# Designing an antibody Fv against Prevotella YgiN

A lone tyrosine sits in the helical part of the binding site on YgiN, a quinol monooxygenase from Prevotella, sharing that surface with hydrophobic side chains and several lysines. An antibody Fv directed at this site was mutated in steps, each made on the best design so far (the incumbent) and compared with it. All structures and outcomes described here were predicted by computation, and none was checked by experiment.

Target sequence: MVRVNSMFNVKDEADAQQVKQMARQLIEQSRLEEGNLSYDLFQGSTPTCLLFCETWLDNDAFKAHVASQHYTTIMPKIQKLIVGNKDLKIFEYE

Starting Fv: VH: QVQLVQSGAEVKKPGSSVKVSCKASGYTFTYHPISWVRQAPGQGLEWIGGILPEYNLANYNAKFQGRVTITVDKSTTTAYMELSSLRSEDTAVYFCARLVNLDDDLWLDVWGQGTTVTVSS VL: DIQMTQSPSSLSASVGDRVTITCKASQSINNRLAWYQQKPGKAPKFLIYAASSRASGVPDRFSGSGSGTDFTLTISSLQPEDFATYFCQQQNRYSATFGQGTKLEIK

Antibody residues are marked HC (heavy chain) or LC (light chain), and unmarked residues belong to the target. Numbering is sequential along each chain and follows no antibody scheme.

In the starting model, CDR-H2 lay against F62, V66, Y71 and L88, with HC E54 forming a salt bridge to K86. CDR-H3 met the stretch from T72 to K77, while CDR-L3 covered V66 to Q69 and also reached T72.

## Step 1: HC L57I and HC N101D

HC L57 in CDR-H2 rested against F62 and K63, while HC N101 in CDR-H3 touched P76 and hydrogen-bonded to the T72 backbone. Together, the mutations were predicted to stabilize the complex, and both were carried forward.

HC I57 kept the leucine's partners. HC D101 stayed on P76 but exchanged the hydrogen bond for salt bridges with K77 and K80. Placing a carboxylate beside these lysines was a plausible source of the gain, although neither mutation was tried alone.

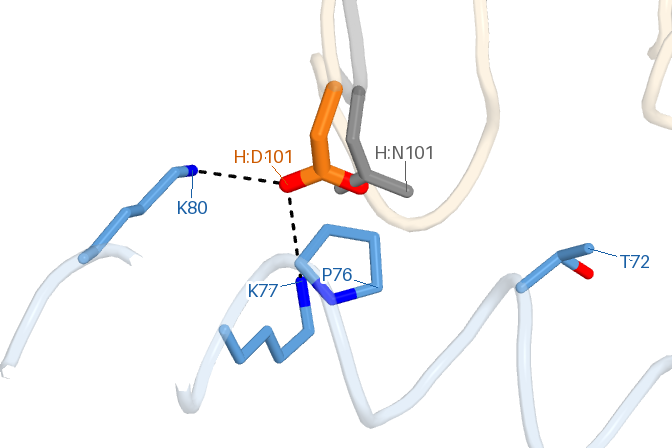
HC N101D, with the old side chain in gray, the new one in orange, and target residues T72, P76, K77 and K80 in blue. Only one of the repeated predictions is pictured each time, with dashes for its possible hydrogen bonds; some don't hold up in repeat predictions, and the text doesn't count them.

## Step 2: HC P33A

HC P33 in CDR-H1 had no persistent contact with the target. The alanine variant was predicted to bind about as well as the incumbent and was not kept.

HC A33 also stayed clear of the target. Nearby HC Y31 picked up a contact with K86, to no evident benefit.

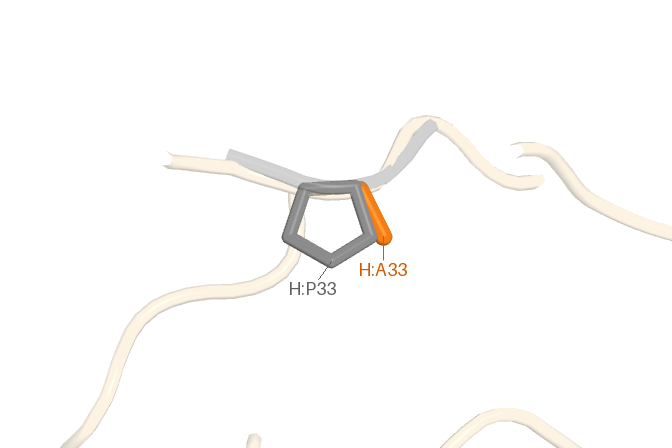
HC P33A, with no target residue near enough to be drawn.

## Step 3: HC D101F and LC N92S

HC D101 touched P76 and paired with K77 and K80, whereas LC N92 in CDR-L3 had no regular partner. This combination was expected to hurt badly, and the incumbent stood.

HC F101 lay against T73, P76 and K77 but could form no salt bridges, and LC S92 remained out of contact. Lost charge pairing was the likelier cause, though an indirect effect on CDR-L3 could not be excluded.

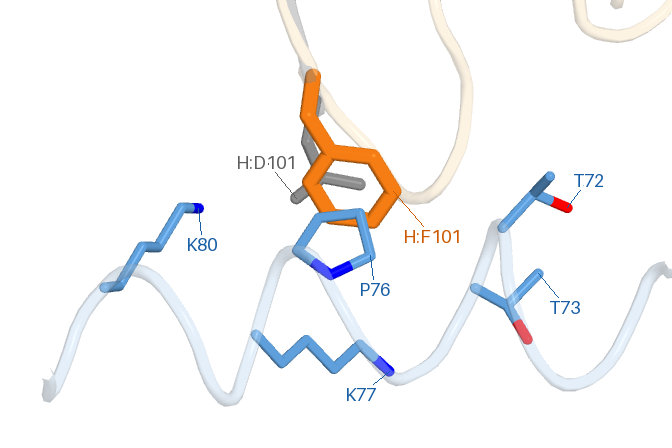
HC D101F beside target residues T72, T73, P76, K77 and K80.

## Step 4: HC N56D and LC R93Y

HC N56 in CDR-H2 made no lasting contact, while LC R93 in CDR-L3 lay along S68, Q69 and T72. The variant was predicted to bind far worse and was dropped.

It could not be placed reliably on the target, so no new contacts could be read. A rigid ring may have been a poor substitute for a flexible arginine on this polar patch, but the added HC aspartate could also have contributed.

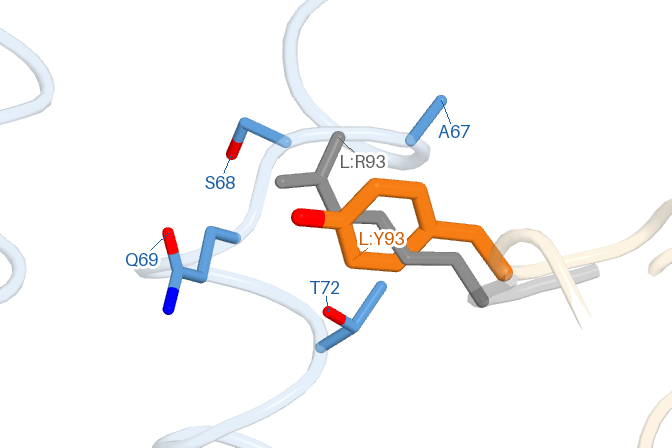
LC R93Y with target residues A67, S68, Q69 and T72.

## Step 5: HC I57L and LC R93F

HC I57, in contact with F62 and K63, reverted to leucine, and phenylalanine replaced LC R93 beside S68, Q69 and T72. These mutations were predicted to destabilize the complex severely, so neither was retained.

The model gave no dependable binding arrangement. Because the starting design had accommodated HC L57, suspicion fell mainly on the exchange of a charged arginine for a nonpolar ring.

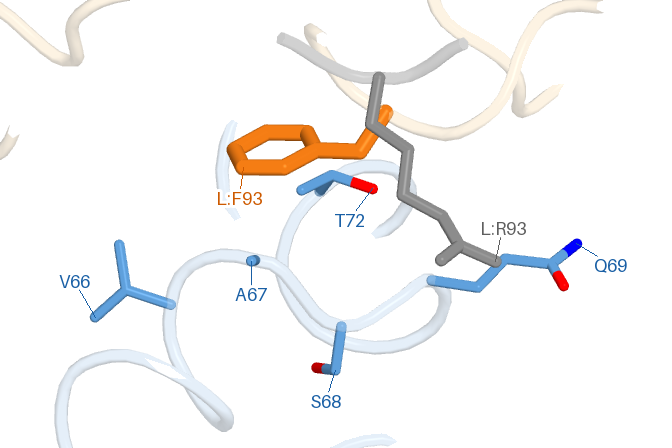
LC R93F with target residues V66, A67, S68, Q69 and T72.

## Step 6: LC R93S

LC R93 alone was mutated, shortening the side chain that spanned S68, Q69 and T72. Serine was expected to hurt greatly, and the incumbent was unchanged.

LC S93 hydrogen-bonded to the A67 backbone but lost the arginine's packing. Elsewhere, HC D101 lost its salt bridge to K77, while HC Y31 gained contacts with I82 and K86 and HC I57 with V66. Those additions did not compensate. The arginine therefore mattered in its own right, probably because its long chain and polar tip covered surface that serine could not reach.

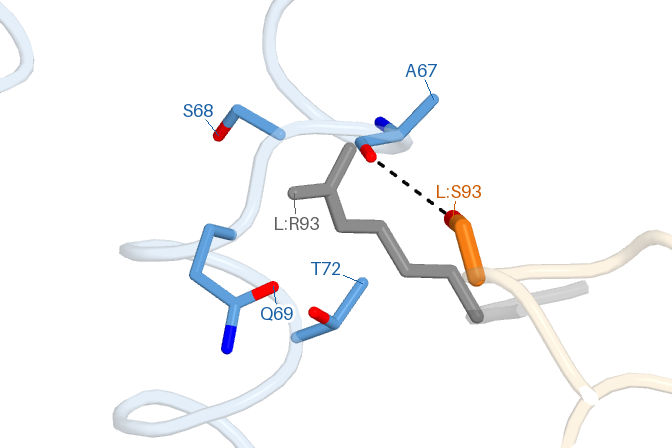
LC R93S near target residues A67, S68, Q69 and T72.

## Step 7: HC Y55R and LC R93N

HC Y55 in CDR-H2 nestled among F62, V66, Y71 and L88 and hydrogen-bonded to Y71. LC R93 lay across S68, Q69 and T72. With both replaced, the Fv was predicted to bind much worse, and the variant was discarded.

No trustworthy placement emerged. The mutations put a charge where a ring had met hydrophobic surface and also shortened LC R93, and either might have been enough.

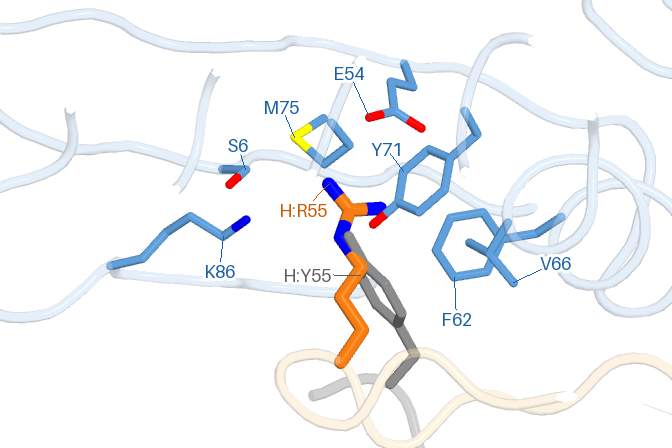
HC Y55R with target residues including F62, V66, Y71, M75 and K86.

## Step 8: HC Y55N

Asparagine alone replaced HC Y55, the ring that contacted F62, V66, Y71 and L88. The mutation was predicted to destabilize the complex strongly and was not adopted.

The Fv's position on the target became uncertain. Asparagine can form hydrogen bonds but offers little nonpolar surface, which suggested that this patch depended on the tyrosine's aromatic bulk and reach. The arginine variant in step 7 fitted the same reading.

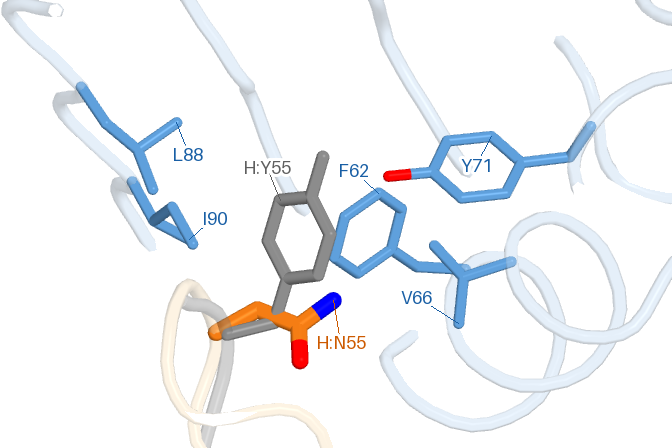
HC Y55N, overlaid on the earlier design's pose, with target residues F62, V66, Y71, L88 and I90.

## Step 9: HC L52V

HC L52 in CDR-H2 leaned on V66. Trimming it to valine was expected to help, and the variant became the incumbent.

HC V52 still met V66. In addition, HC I57 reached V66, HC Y31 reached I82, and HC D101 gained a backbone hydrogen bond with K80. The smaller, beta-branched side chain may have let the HC loops settle closer to the target.

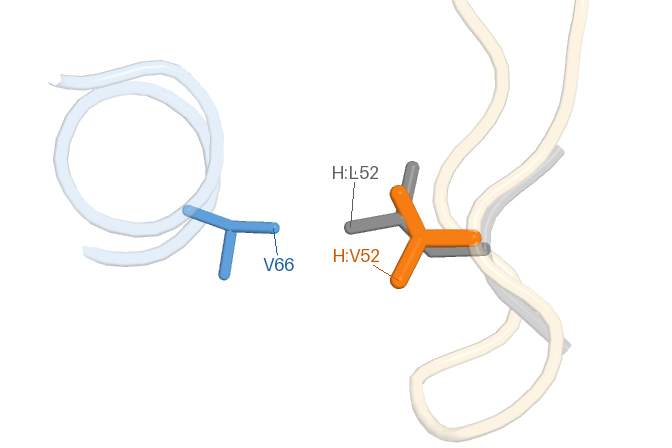
HC L52V next to target residue V66.

## Step 10: HC Y31F and HC D101W

HC Y31 in CDR-H1 touched Q79 and I82, and HC D101 engaged P76, K77 and K80. The double mutant was predicted to bind far worse and was set aside.

HC F31 kept the tyrosine's partners and added K86. HC W101 lay on T72, T73 and P76, without the salt bridges or the hydrogen bond to K80. Also lost were the contacts of HC E54 with L88, HC A58 with K63, and LC R93 with S68. As in step 3, an aromatic residue seemed a poor replacement for the aspartate, though its effect was not isolated.

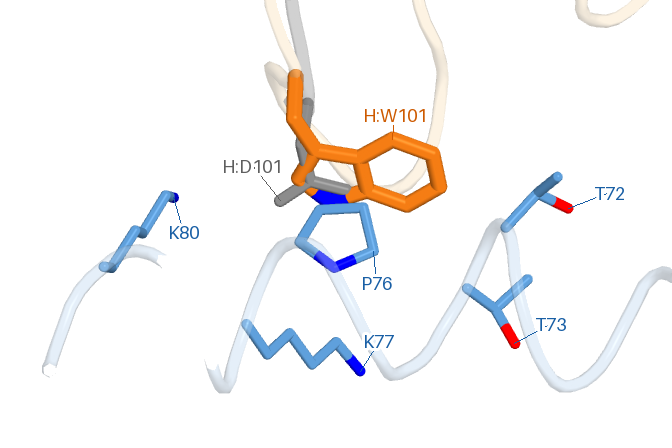
HC D101W among target residues T72, T73, P76, K77 and K80.

## Step 11: LC R32N and LC R93D

LC R32 in CDR-L1 had no stable contact. LC R93 lay along S68, Q69 and T72 and by now also hydrogen-bonded to the A67 backbone. Replacing both arginines was expected to hurt severely, so the incumbent kept them.

LC N32 found no partner. LC D93 made only a hydrogen bond to T72, and the salt bridge from HC D101 to K77 disappeared. Like serine, aspartate was probably too short to cover the patch, and the large shift in charge may have added to the cost.

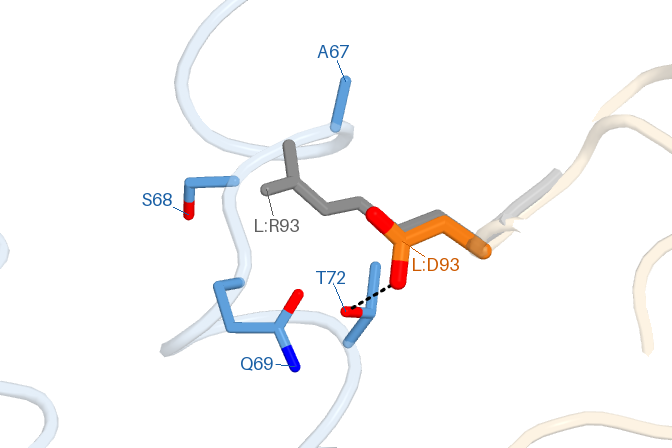
LC R93D alongside target residues A67, S68, Q69 and T72.

## Step 12: HC Y31S and HC I57F

HC Y31 rested on Q79 and I82, and HC I57 on F62, K63 and V66. The pair of mutations was predicted to destabilize the complex greatly and was rejected.

HC S31 only grazed Q79, whereas HC F57 kept all of the isoleucine's partners. Lost packing in CDR-H1 offered one explanation and an awkward fit of the larger ring in CDR-H2 another, and this step could not separate them.

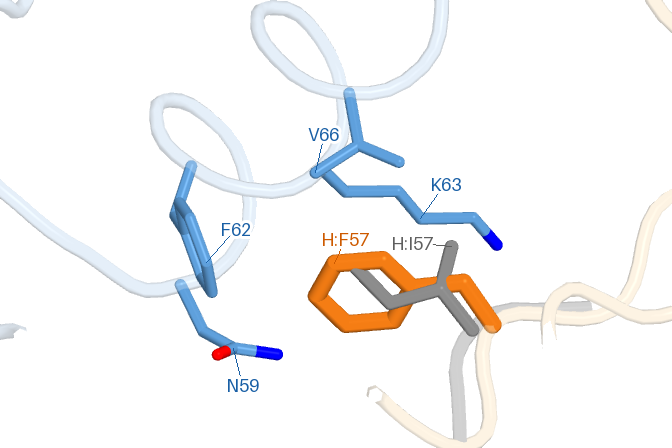
HC I57F with target residues N59, F62, K63 and V66.

## Step 13: HC T30I and HC P33A

Neither HC T30 nor HC P33, both in CDR-H1, was in regular contact with the target. The variant was predicted to bind better and took over as the incumbent.

The new residues had no steady partners either, while HC Y31 lost I82 and HC D101 lost its backbone hydrogen bond with K80. The contacts thus did not explain the gain. HC P33A had been neutral in step 2, which hinted at a role for HC T30I or the combination, although that earlier design lacked HC V52.

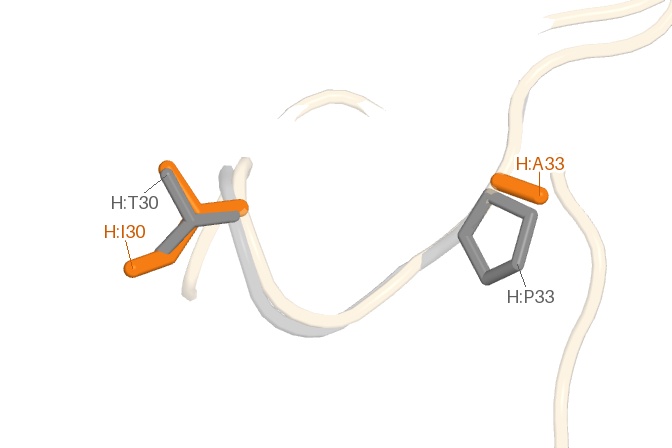
HC T30I and HC P33A, with no target residue close enough to show.

## Step 14: HC L106F and LC R32S

In the incumbent, HC L106 in CDR-H3 sat against T72, and LC R32 just brushed Q69. Changing them was expected to hurt substantially, and neither mutation was carried forward.

The variant had no well-defined position on the target. Phenylalanine might have crowded the area around T72, where CDR-H3 and CDR-L3 converged, or LC R32 might have mattered more than its slight contact implied.

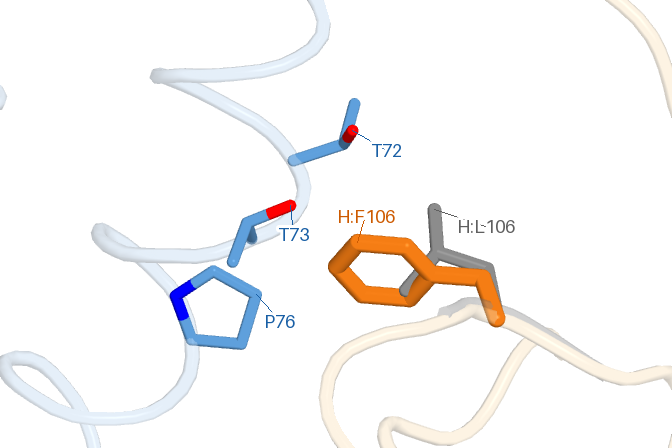
HC L106F, superimposed on the earlier design's pose, with target residues T72, T73 and P76.

## Step 15: HC V52M

HC V52, which contacted V66, was lengthened to methionine. The resulting Fv was predicted to bind much worse, so valine stayed.

HC M52 still touched V66, but HC D101 lost its salt bridge to K77. Since valine had also outperformed leucine, the space probably suited a compact side chain, with longer ones disturbing the fit elsewhere.

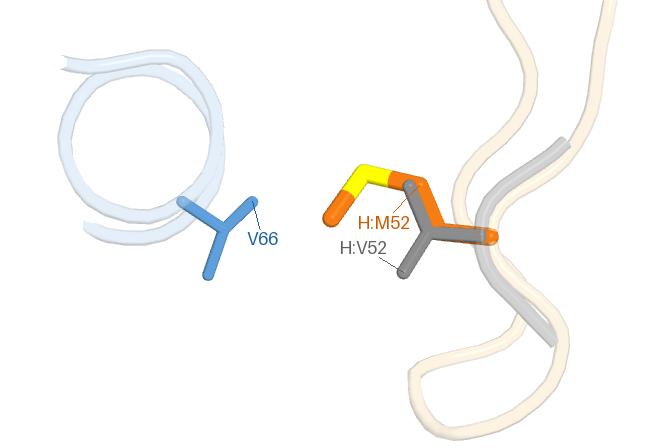
HC V52M beside target residue V66.

## Step 16: HC Y31T and HC V52M

Threonine replaced HC Y31, then lying against Q79 and K86, and methionine again replaced HC V52 next to V66. This pairing was predicted to destabilize the complex sharply, leaving the incumbent in place.

No reliable binding geometry was found. Methionine alone had already been very costly, so the threonine's share could not be judged.

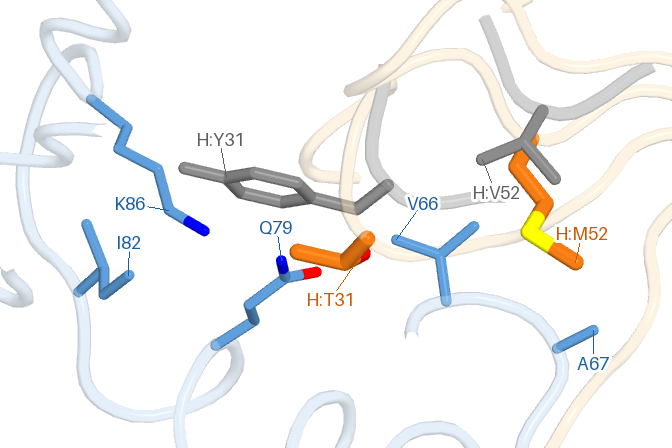
HC V52M and HC Y31T with target residues V66, A67, Q79, I82 and K86.

## The final design

The best design overall came from step 13. It carried HC T30I, HC P33A, HC L52V, HC L57I and HC N101D, with the LC unchanged. It was predicted to bind far better than the starting Fv, and its interface was modelled with confidence.

Final Fv: VH: QVQLVQSGAEVKKPGSSVKVSCKASGYTFIYHAISWVRQAPGQGLEWIGGIVPEYNIANYNAKFQGRVTITVDKSTTTAYMELSSLRSEDTAVYFCARLVDLDDDLWLDVWGQGTTVTVSS VL: DIQMTQSPSSLSASVGDRVTITCKASQSINNRLAWYQQKPGKAPKFLIYAASSRASGVPDRFSGSGSGTDFTLTISSLQPEDFATYFCQQQNRYSATFGQGTKLEIK

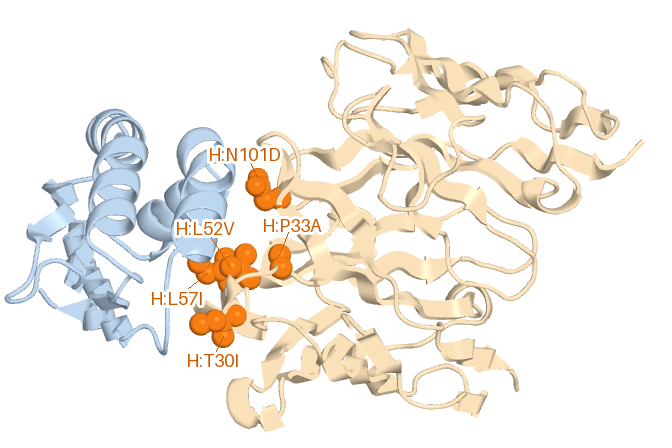
The whole final complex, with the target in pale blue, the binder in pale orange, and side chains that differ from the start as orange spheres.

## What the target wants from a binder

On the hydrophobic patch of F62, V66, Y71 and L88, the predictions favored HC Y55, an aromatic ring able to hydrogen-bond to Y71, flanked by the compact aliphatic HC V52 and HC I57. Opposite the lysines they favored acidic side chains: HC D101 for K77 and K80, supported in the model by the unmutated HC D104 at K77 and HC E54 at K86. Along A67, S68, Q69 and T72 they favored the long, hydrogen-bonding LC R93, with LC Y94 beside it bonded to the V66 backbone. HC Y31 covered Q79 and K86, though it was never varied alone.

The clearest things to avoid, each predicted from a single mutation, were a small polar residue in place of HC Y55 or LC R93 and a long side chain in place of HC V52. Aromatic replacements for HC D101 or LC R93 were also disfavored, but only ever alongside other mutations. Extra contacts did not guarantee better predicted binding, and every variant modelled as losing the salt bridge between HC D101 and K77 fared far worse.